A binder for this site on a BlaI/MecI/CopY family transcriptional regulator from Bacteroidota faced a problem of mixed chemistry. Leucine, isoleucine and tyrosine lay among small hydroxyl groups and charges of both signs, so nonpolar surface had to be covered without leaving polar neighbours stranded. All structures and binding effects described here were computed, and none was measured.

Target sequence: MKPTESELEILQVLWANGPSTVRQVNEQLSQAKEVGYTTTLKLMQIMHEKGLLSRTEEGRYHIYQALIGEAETQQHLLDRFVDTAFRGSAMKLVMQALGNSKATPQELAALQRLIDNLNPENN

Starting binder, a helical miniprotein of 85 residues: HKLSPALRIELLRRLLAILKEYSKGDPDFEKDVNQLQEWFKEFLANGGAENDQAFEGLVQMIIAVAAEHNDAAYDRVKALVAAYQ

Here is the predicted structure of the unmutated complex.
């Protein structure tokens, strides 16, 4: 299951804040842009129907929780992007990102350690 | 046993009428009721009464809007749903 951009925004709120009501999610989304309560309600209900969220009742309100993990979701999105835009080459994606000259020395060192760990011949 | 499509439509009309009555004089509640009424029109146009998930989804959205805005409306819509079960 691959979330839409709007669904990902809701997941990010739930990953950051934990189980939440529709009102709580809508209030956080509304800090960045105007979003109506019923818009958030409908989308969270659709997401529950699709299996992206669980919900339970607490009093008169539903409490929603993300069913898919942040890292797993990010990995699936990255894999698809690599497949479609970079012909399945994660190395091309990495080289493209590094070519914009935004990586700090600390980030480059971390990337070098990651590369070393993925290549057992260097160990 | 599932409600017939005709009973589903009747229940939804009655639920929305309750919310419309309780929303008078409350602009935020009125806005949400208007959105539910538009979704009910789409529900009818798309044959939603034959679709269990579409019907249950709209009932749950009506209950949630009532819960958000008005305790008496919430109690009334919950009681009406129970009466059809």
């Amino acid at each position: 299951m691959k979330p839409t951009e709007s669904e990902l925004e809701i997941l990010q709120v739930l990953w950051a804040n934990g189980p939440s009501t529709v009102r709580q999610v809508n209030e956080q989304l509304s800090q960045a842009k105007e979003v109506g309560y019923t818009t958030t309600l409908k989308l969270m209900q659709i997401m529950h129907e699709k299996g992206l969220l669980s919900r339970t009742e607490e009093g008169r309100y539903h409490i929603y929780q993300a069913l898919i993990g942040e890292a797993e979701t990010q990995q699936h999105l990255l894999d698809r992007f690599v497949d479609t835009a970079f012909r399945g080459s994660a190395m091309k994606l990495v080289m493209q990102a590094l070519g914009n000259s935004k990586a700090t020395p600390q980030e480059l060192a971390a990337l070098q350690r990651l590369i070393d760990n993925l290549n057992p011949e260097n160990n | 046993h599932k409600l017939s499509p005709a009973l589903r439509i009747e229940l939804l009309r009655r639920l929305l009428a309750i919310l419309k009555e309780y929303s008078k004089g409350d602009p935020d509640f009125e806005k949400d009721v208007n959105q539910l009424q538009e979704w009910f029109k789409e529900f009818l146009a798309n044959g939603g009464a034959e679709n269990d998930q579409a019907f249950e989804g709209l009932v749950q959205m009506i209950i949630a809007v009532a819960a958000e805005h008005n305790d008496a409306a919430y109690d009334r819509v919950k009681a009406l749903v129970a009466a059809y079960q």

Each round swapped binder residues in the template, meaning the best design up to that point.

## Round 1: W39H

Histidine replaced W39 of binder helix 2, which lay against target T38 and K42. Predicted binding was about level, and the template stayed. H39 traded that packing for a hydrogen bond to T38. Binder Q35 also gained hydrogen bonds to T38, while binder G57 lost its bond to target Q45, so the changes may have cancelled.

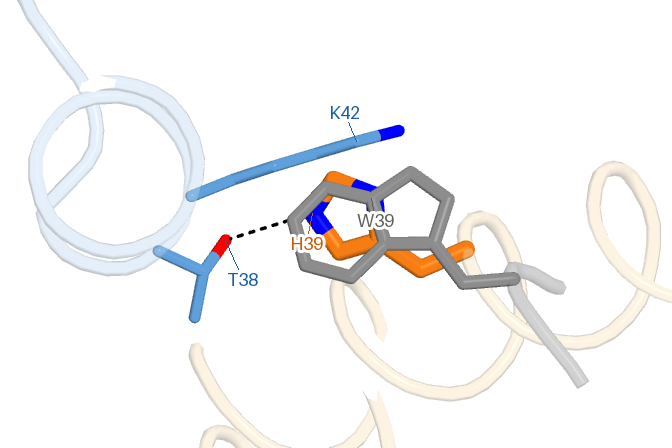
W39H beside target T38 and K42, with the old side chain gray, the new one orange and target residues blue. Here and below, any dashes link polar atoms that lie close in one sampled model; the text counts only contacts that most of the models share.

## Round 2: Q53H

Q53, in binder helix 3, touched target E49 and hydrogen-bonded to it. Histidine left the prediction essentially unchanged and was not adopted. H53 had no lasting contact with the target, which suggested that the original bond contributed little.

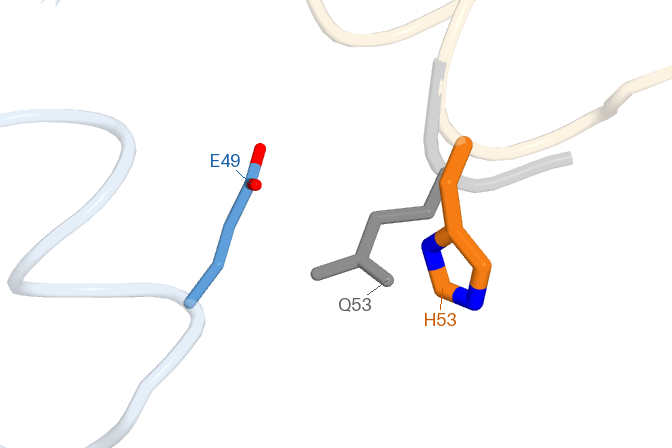
Q53H with target E49.

## Round 3: Q53K and Q60L

Lysine replaced the same partner of target E49, and leucine replaced binder Q60, which grazed target Q45, R55 and H62 from helix 3. The pair gave a predicted loss and was dropped. The binder could not be placed reliably, leaving the cause, and each swap's share, unknown.

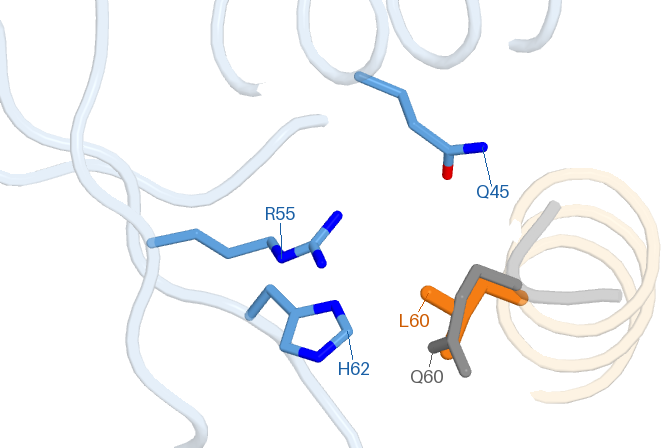
Q60L with target Q45, R55 and H62.

## Round 4: W39Y and H69Y

Tyrosines replaced W39, which covered target T38 and K42, and H69 of helix 3, which had no steady partner. A predicted gain followed, and both entered the template. Y39 preserved the packing, Y69 brushed target R23, and binder D32 now met target Y37. The helices may have seated better, but neither swap could be credited alone.

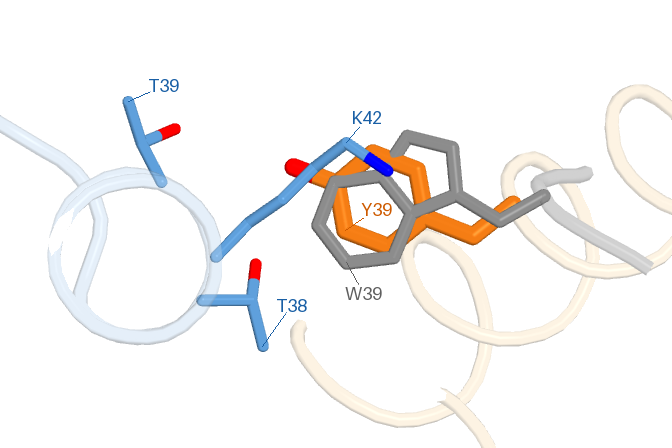
W39Y with target T38, T39 and K42.

## Round 5: Y39D

The new tyrosine, resting on target T38 and K42, became aspartate. This was a predicted loss, so Y39 remained. D39 only just reached K42. A negative charge near that lysine apparently could not replace the surface a ring provided.

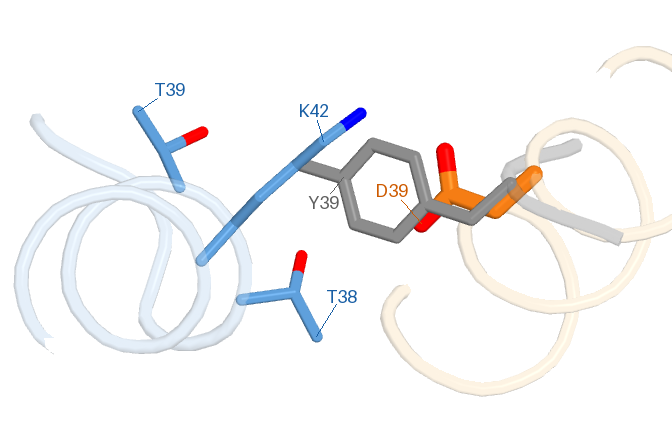
Y39D with target T38, T39 and K42.

## Round 6: A66R

Arginine was tried at A66, a helix 3 residue in glancing contact with target R60. The predicted loss was large, and alanine stayed. No dependable arrangement of the complex emerged, though added bulk and positive charge near R60 were plausible causes.

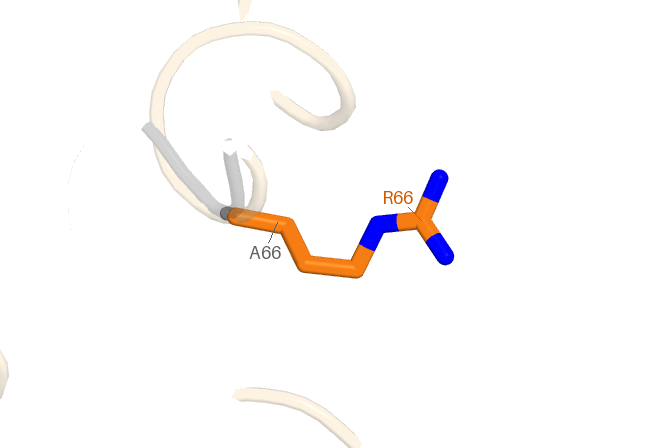
A66R laid onto the earlier design's pose, with no target residue close enough to draw.

## Round 7: G57L

G57 of helix 3 hydrogen-bonded through its backbone to target Q45. Swapping in leucine brought a large predicted loss and was rejected. The binding geometry became uncertain. A branched, nonpolar side chain may have fitted poorly beside polar target Q45 and E49.

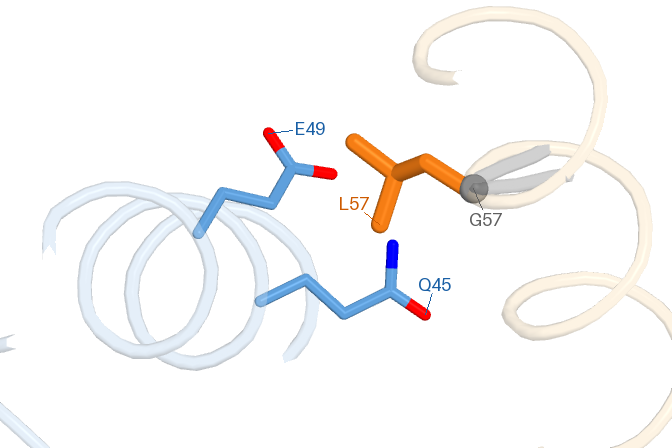
G57L laid onto the earlier design's pose, with target Q45 and E49.

## Round 8: G57Q

The same glycine, with its backbone bond to target Q45, next became glutamine. Neither gain nor loss was predicted, and the template kept glycine. Q57 lacked that bond but lightly touched target K42, Q45, I46 and E49. There seemed to be room for a side chain, provided it was flexible and polar.

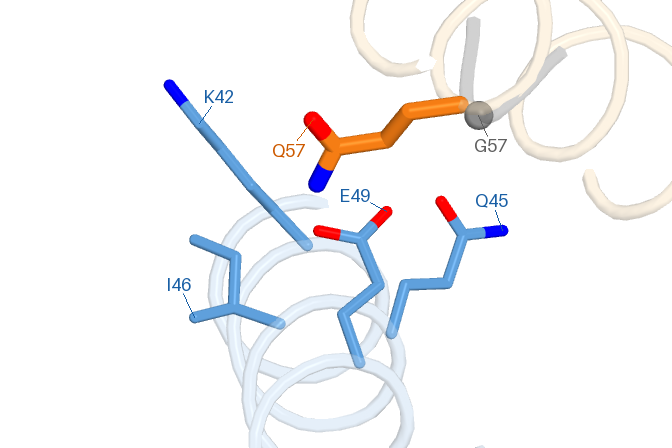
G57Q with target K42, Q45, I46 and E49.

## Round 9: M61A

Binder M61, which leaned on target L41 and K42 from helix 3, was trimmed to alanine. A large predicted loss kept methionine in place. A61 made only faint contact with target L41 and Q45, probably leaving a gap where the longer side chain had buried nonpolar surface.

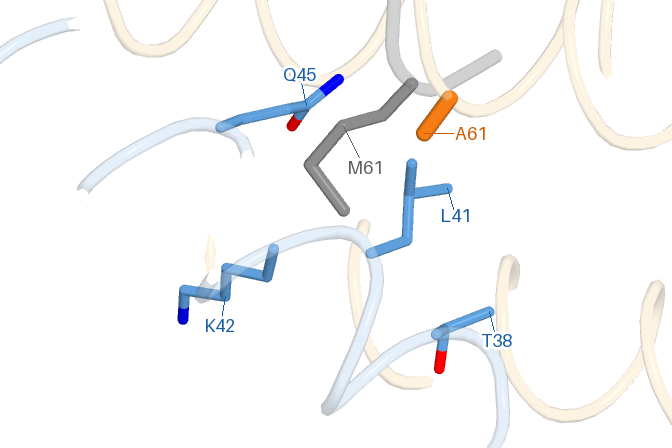
M61A with target T38, L41, K42 and Q45.

## Round 10: D32I

Isoleucine replaced D32 of helix 2, which sat against target Y37 and T38. The result was a predicted loss, and the swap was discarded. I32 retained only the T38 contact, while binder Q35 went from packing against T38 to hydrogen-bonding with it. The spot seemed to suit a carboxylate better than a hydrocarbon.

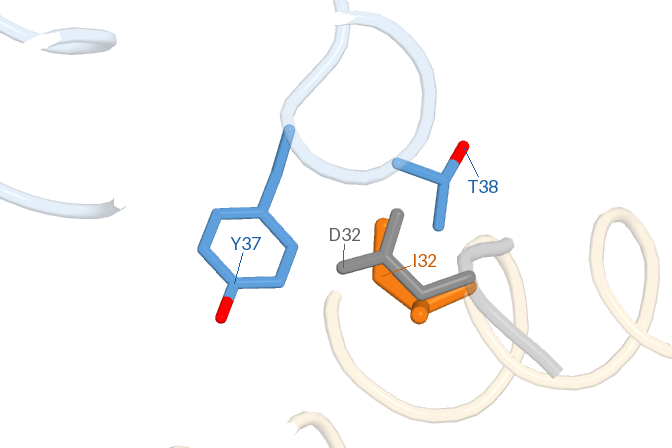
D32I with target Y37 and T38.

## Round 11: Q35R and V65G

Arginine replaced Q35, a helix 2 contact of target T38, and glycine replaced V65 of helix 3, which skimmed target Y37, T38 and L41. Together they produced a large predicted loss, and neither was kept. The modelled complex was too uncertain to interpret. Glycine could have weakened the helix, or arginine crowded T38, but the effects were not separable.

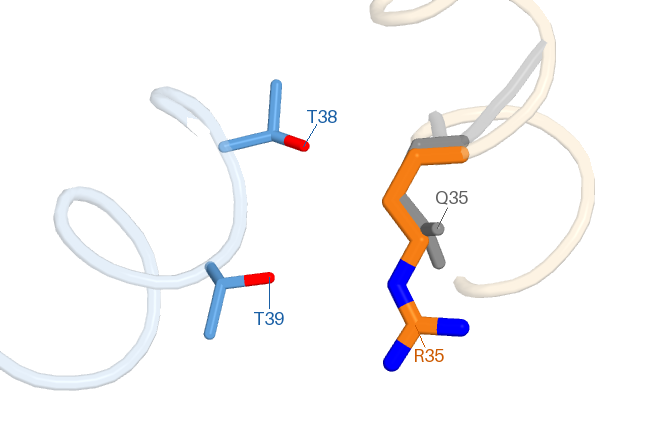
Q35R with target T38 and T39.

## Round 12: D32K

Lysine reversed the charge of D32, the neighbour of target Y37 and T38. The predicted loss was large, and the template stood. The binder found no well-defined placement. Since lysine fared worse than neutral isoleucine, positive charge itself was probably unwelcome here.

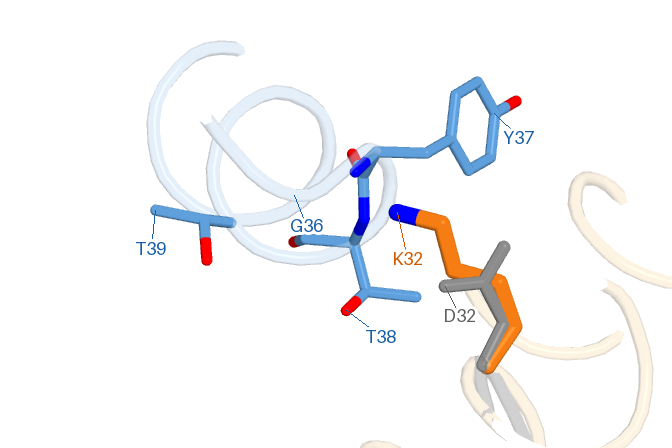
D32K laid onto the earlier design's pose, with target G36, Y37, T38 and T39.

## Round 13: M61L and A67W

In helix 3, leucine replaced M61, the partner of target L41 and K42. Tryptophan replaced A67, which touched target R60 and made backbone hydrogen bonds to target R60 and Y61. The pair was set aside after a large predicted loss. No trustworthy contacts were available. Tryptophan may have obstructed the backbone's close approach, although leucine could also have been responsible.

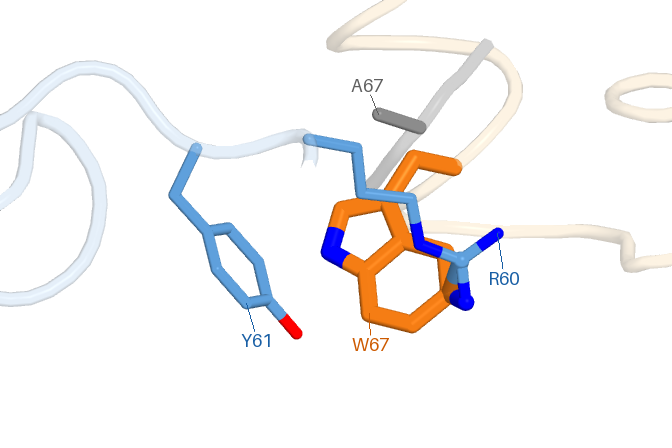
A67W with target R60 and Y61.

## Round 14: E68A

E68 of helix 3 lay against target R23 and Y37 and formed a salt bridge with R23. Shortening it to alanine caused a large predicted loss, so glutamate stayed. A68 still touched Y37 but no longer reached R23, pointing to the charge pair as the important interaction.

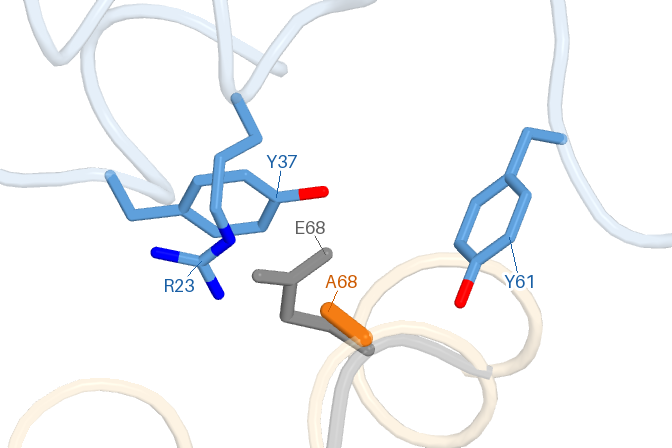
E68A with target R23, Y37 and Y61.

## Round 15: N70W

Tryptophan replaced N70, which made slight contact with target R60 from the loop after helix 3. A large predicted loss ruled it out. With the binder's position unresolved, contacts offered no explanation. Asparagine often supports turn conformations that tryptophan adopts poorly, so the loop may have been strained.

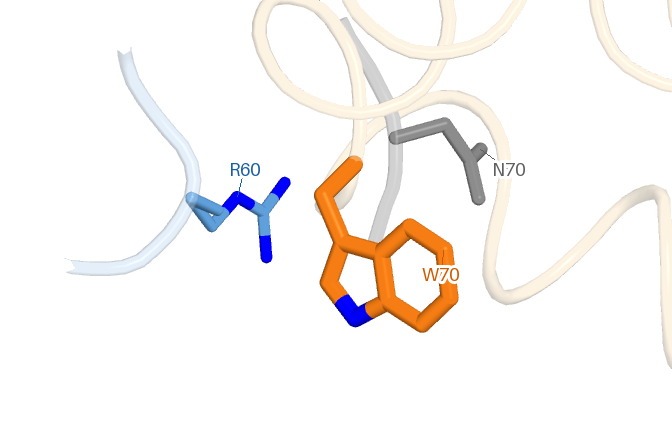
N70W laid onto the earlier design's pose, with target R60.

## Round 16: G57R

Arginine replaced G57, whose contact was still the backbone bond to target Q45. It gave a predicted gain and joined the template. R57 lay along target Q45 and I46 and formed a salt bridge with target E49. Its flexible stem probably supplied packing while its tip offered a complementary charge, which leucine and glutamine both lacked.

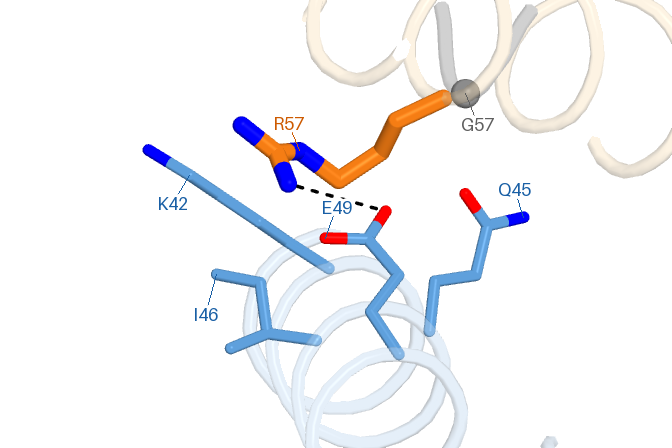
G57R with target K42, Q45, I46 and E49.

## Round 17: E68M

Methionine replaced E68, which touched target Y37 and paired with the charge of target R23. The swap met a large predicted loss and was not retained. No convincing complex was obtained. Taken with the alanine result, this suggested that length could not substitute for negative charge.

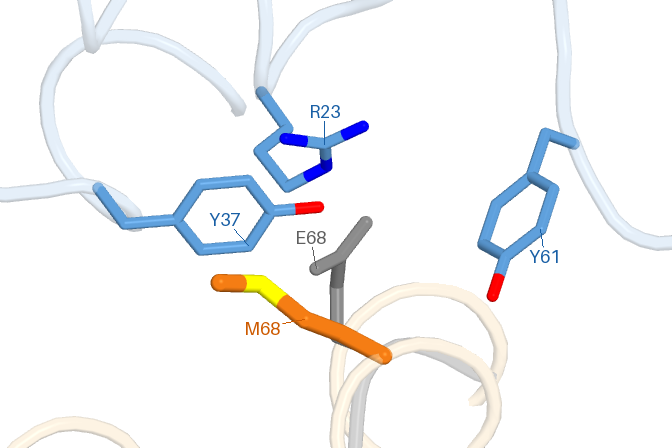
E68M with target R23, Y37 and Y61.

## Round 18: D32E

D32, against target Y37 and T38, was lengthened by one methylene group to glutamate. A predicted gain made this the template. E32 hydrogen-bonded to the backbone of both residues and to the T38 side chain, while still packing against Y37. Binder V65 and Y69 also settled onto Y37. The extra reach probably brought the carboxylate to the start of the target helix, where exposed backbone NH groups favor an acid.

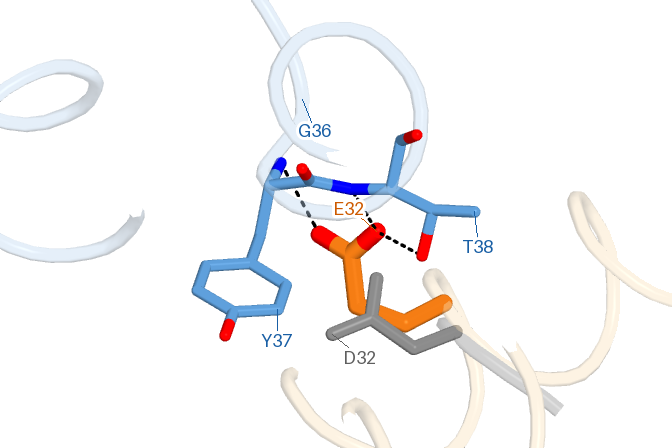
D32E with target G36, Y37 and T38.

## The resulting design

The best design came from round 18 and carried D32E, W39Y, G57R and H69Y, together a large predicted gain over the start.

Final sequence: HKLSPALRIELLRRLLAILKEYSKGDPDFEKEVNQLQEYFKEFLANGGAENDQAFERLVQMIIAVAAEYNDAAYDRVKALVAAYQ

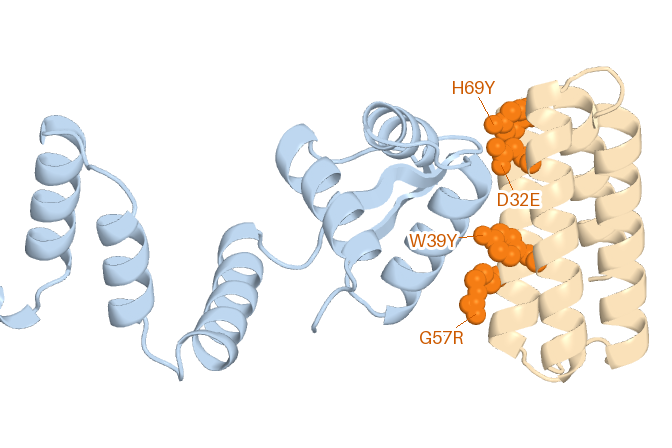
The whole final complex, with the target pale blue, the binder pale orange and the side chains that differ from the start as orange spheres.

## What the predictions favored

The predictions favored charged side chains long enough to reach specific partners: glutamate at binder position 32 for target Y37 and T38, glutamate at 68 for target R23, and arginine at 57 for target E49. Among these, they favored methionine at 61 over target L41 and K42, and a ring at 39 against target T38. In the final model, target R60 was held by binder A67, D71 and Y74, and binder E42 paired with target K42, although none of those binder positions was tested alone.

The swaps to avoid, by these predictions, were those that removed the acid at binder 32 or 68, cut 61 down to alanine, or put aspartate at 39 or leucine at 57. Bulky residues near target R60 were also disfavored, at binder 66 and 70 and possibly at 67, where alanine let the backbone hydrogen-bond directly to the target.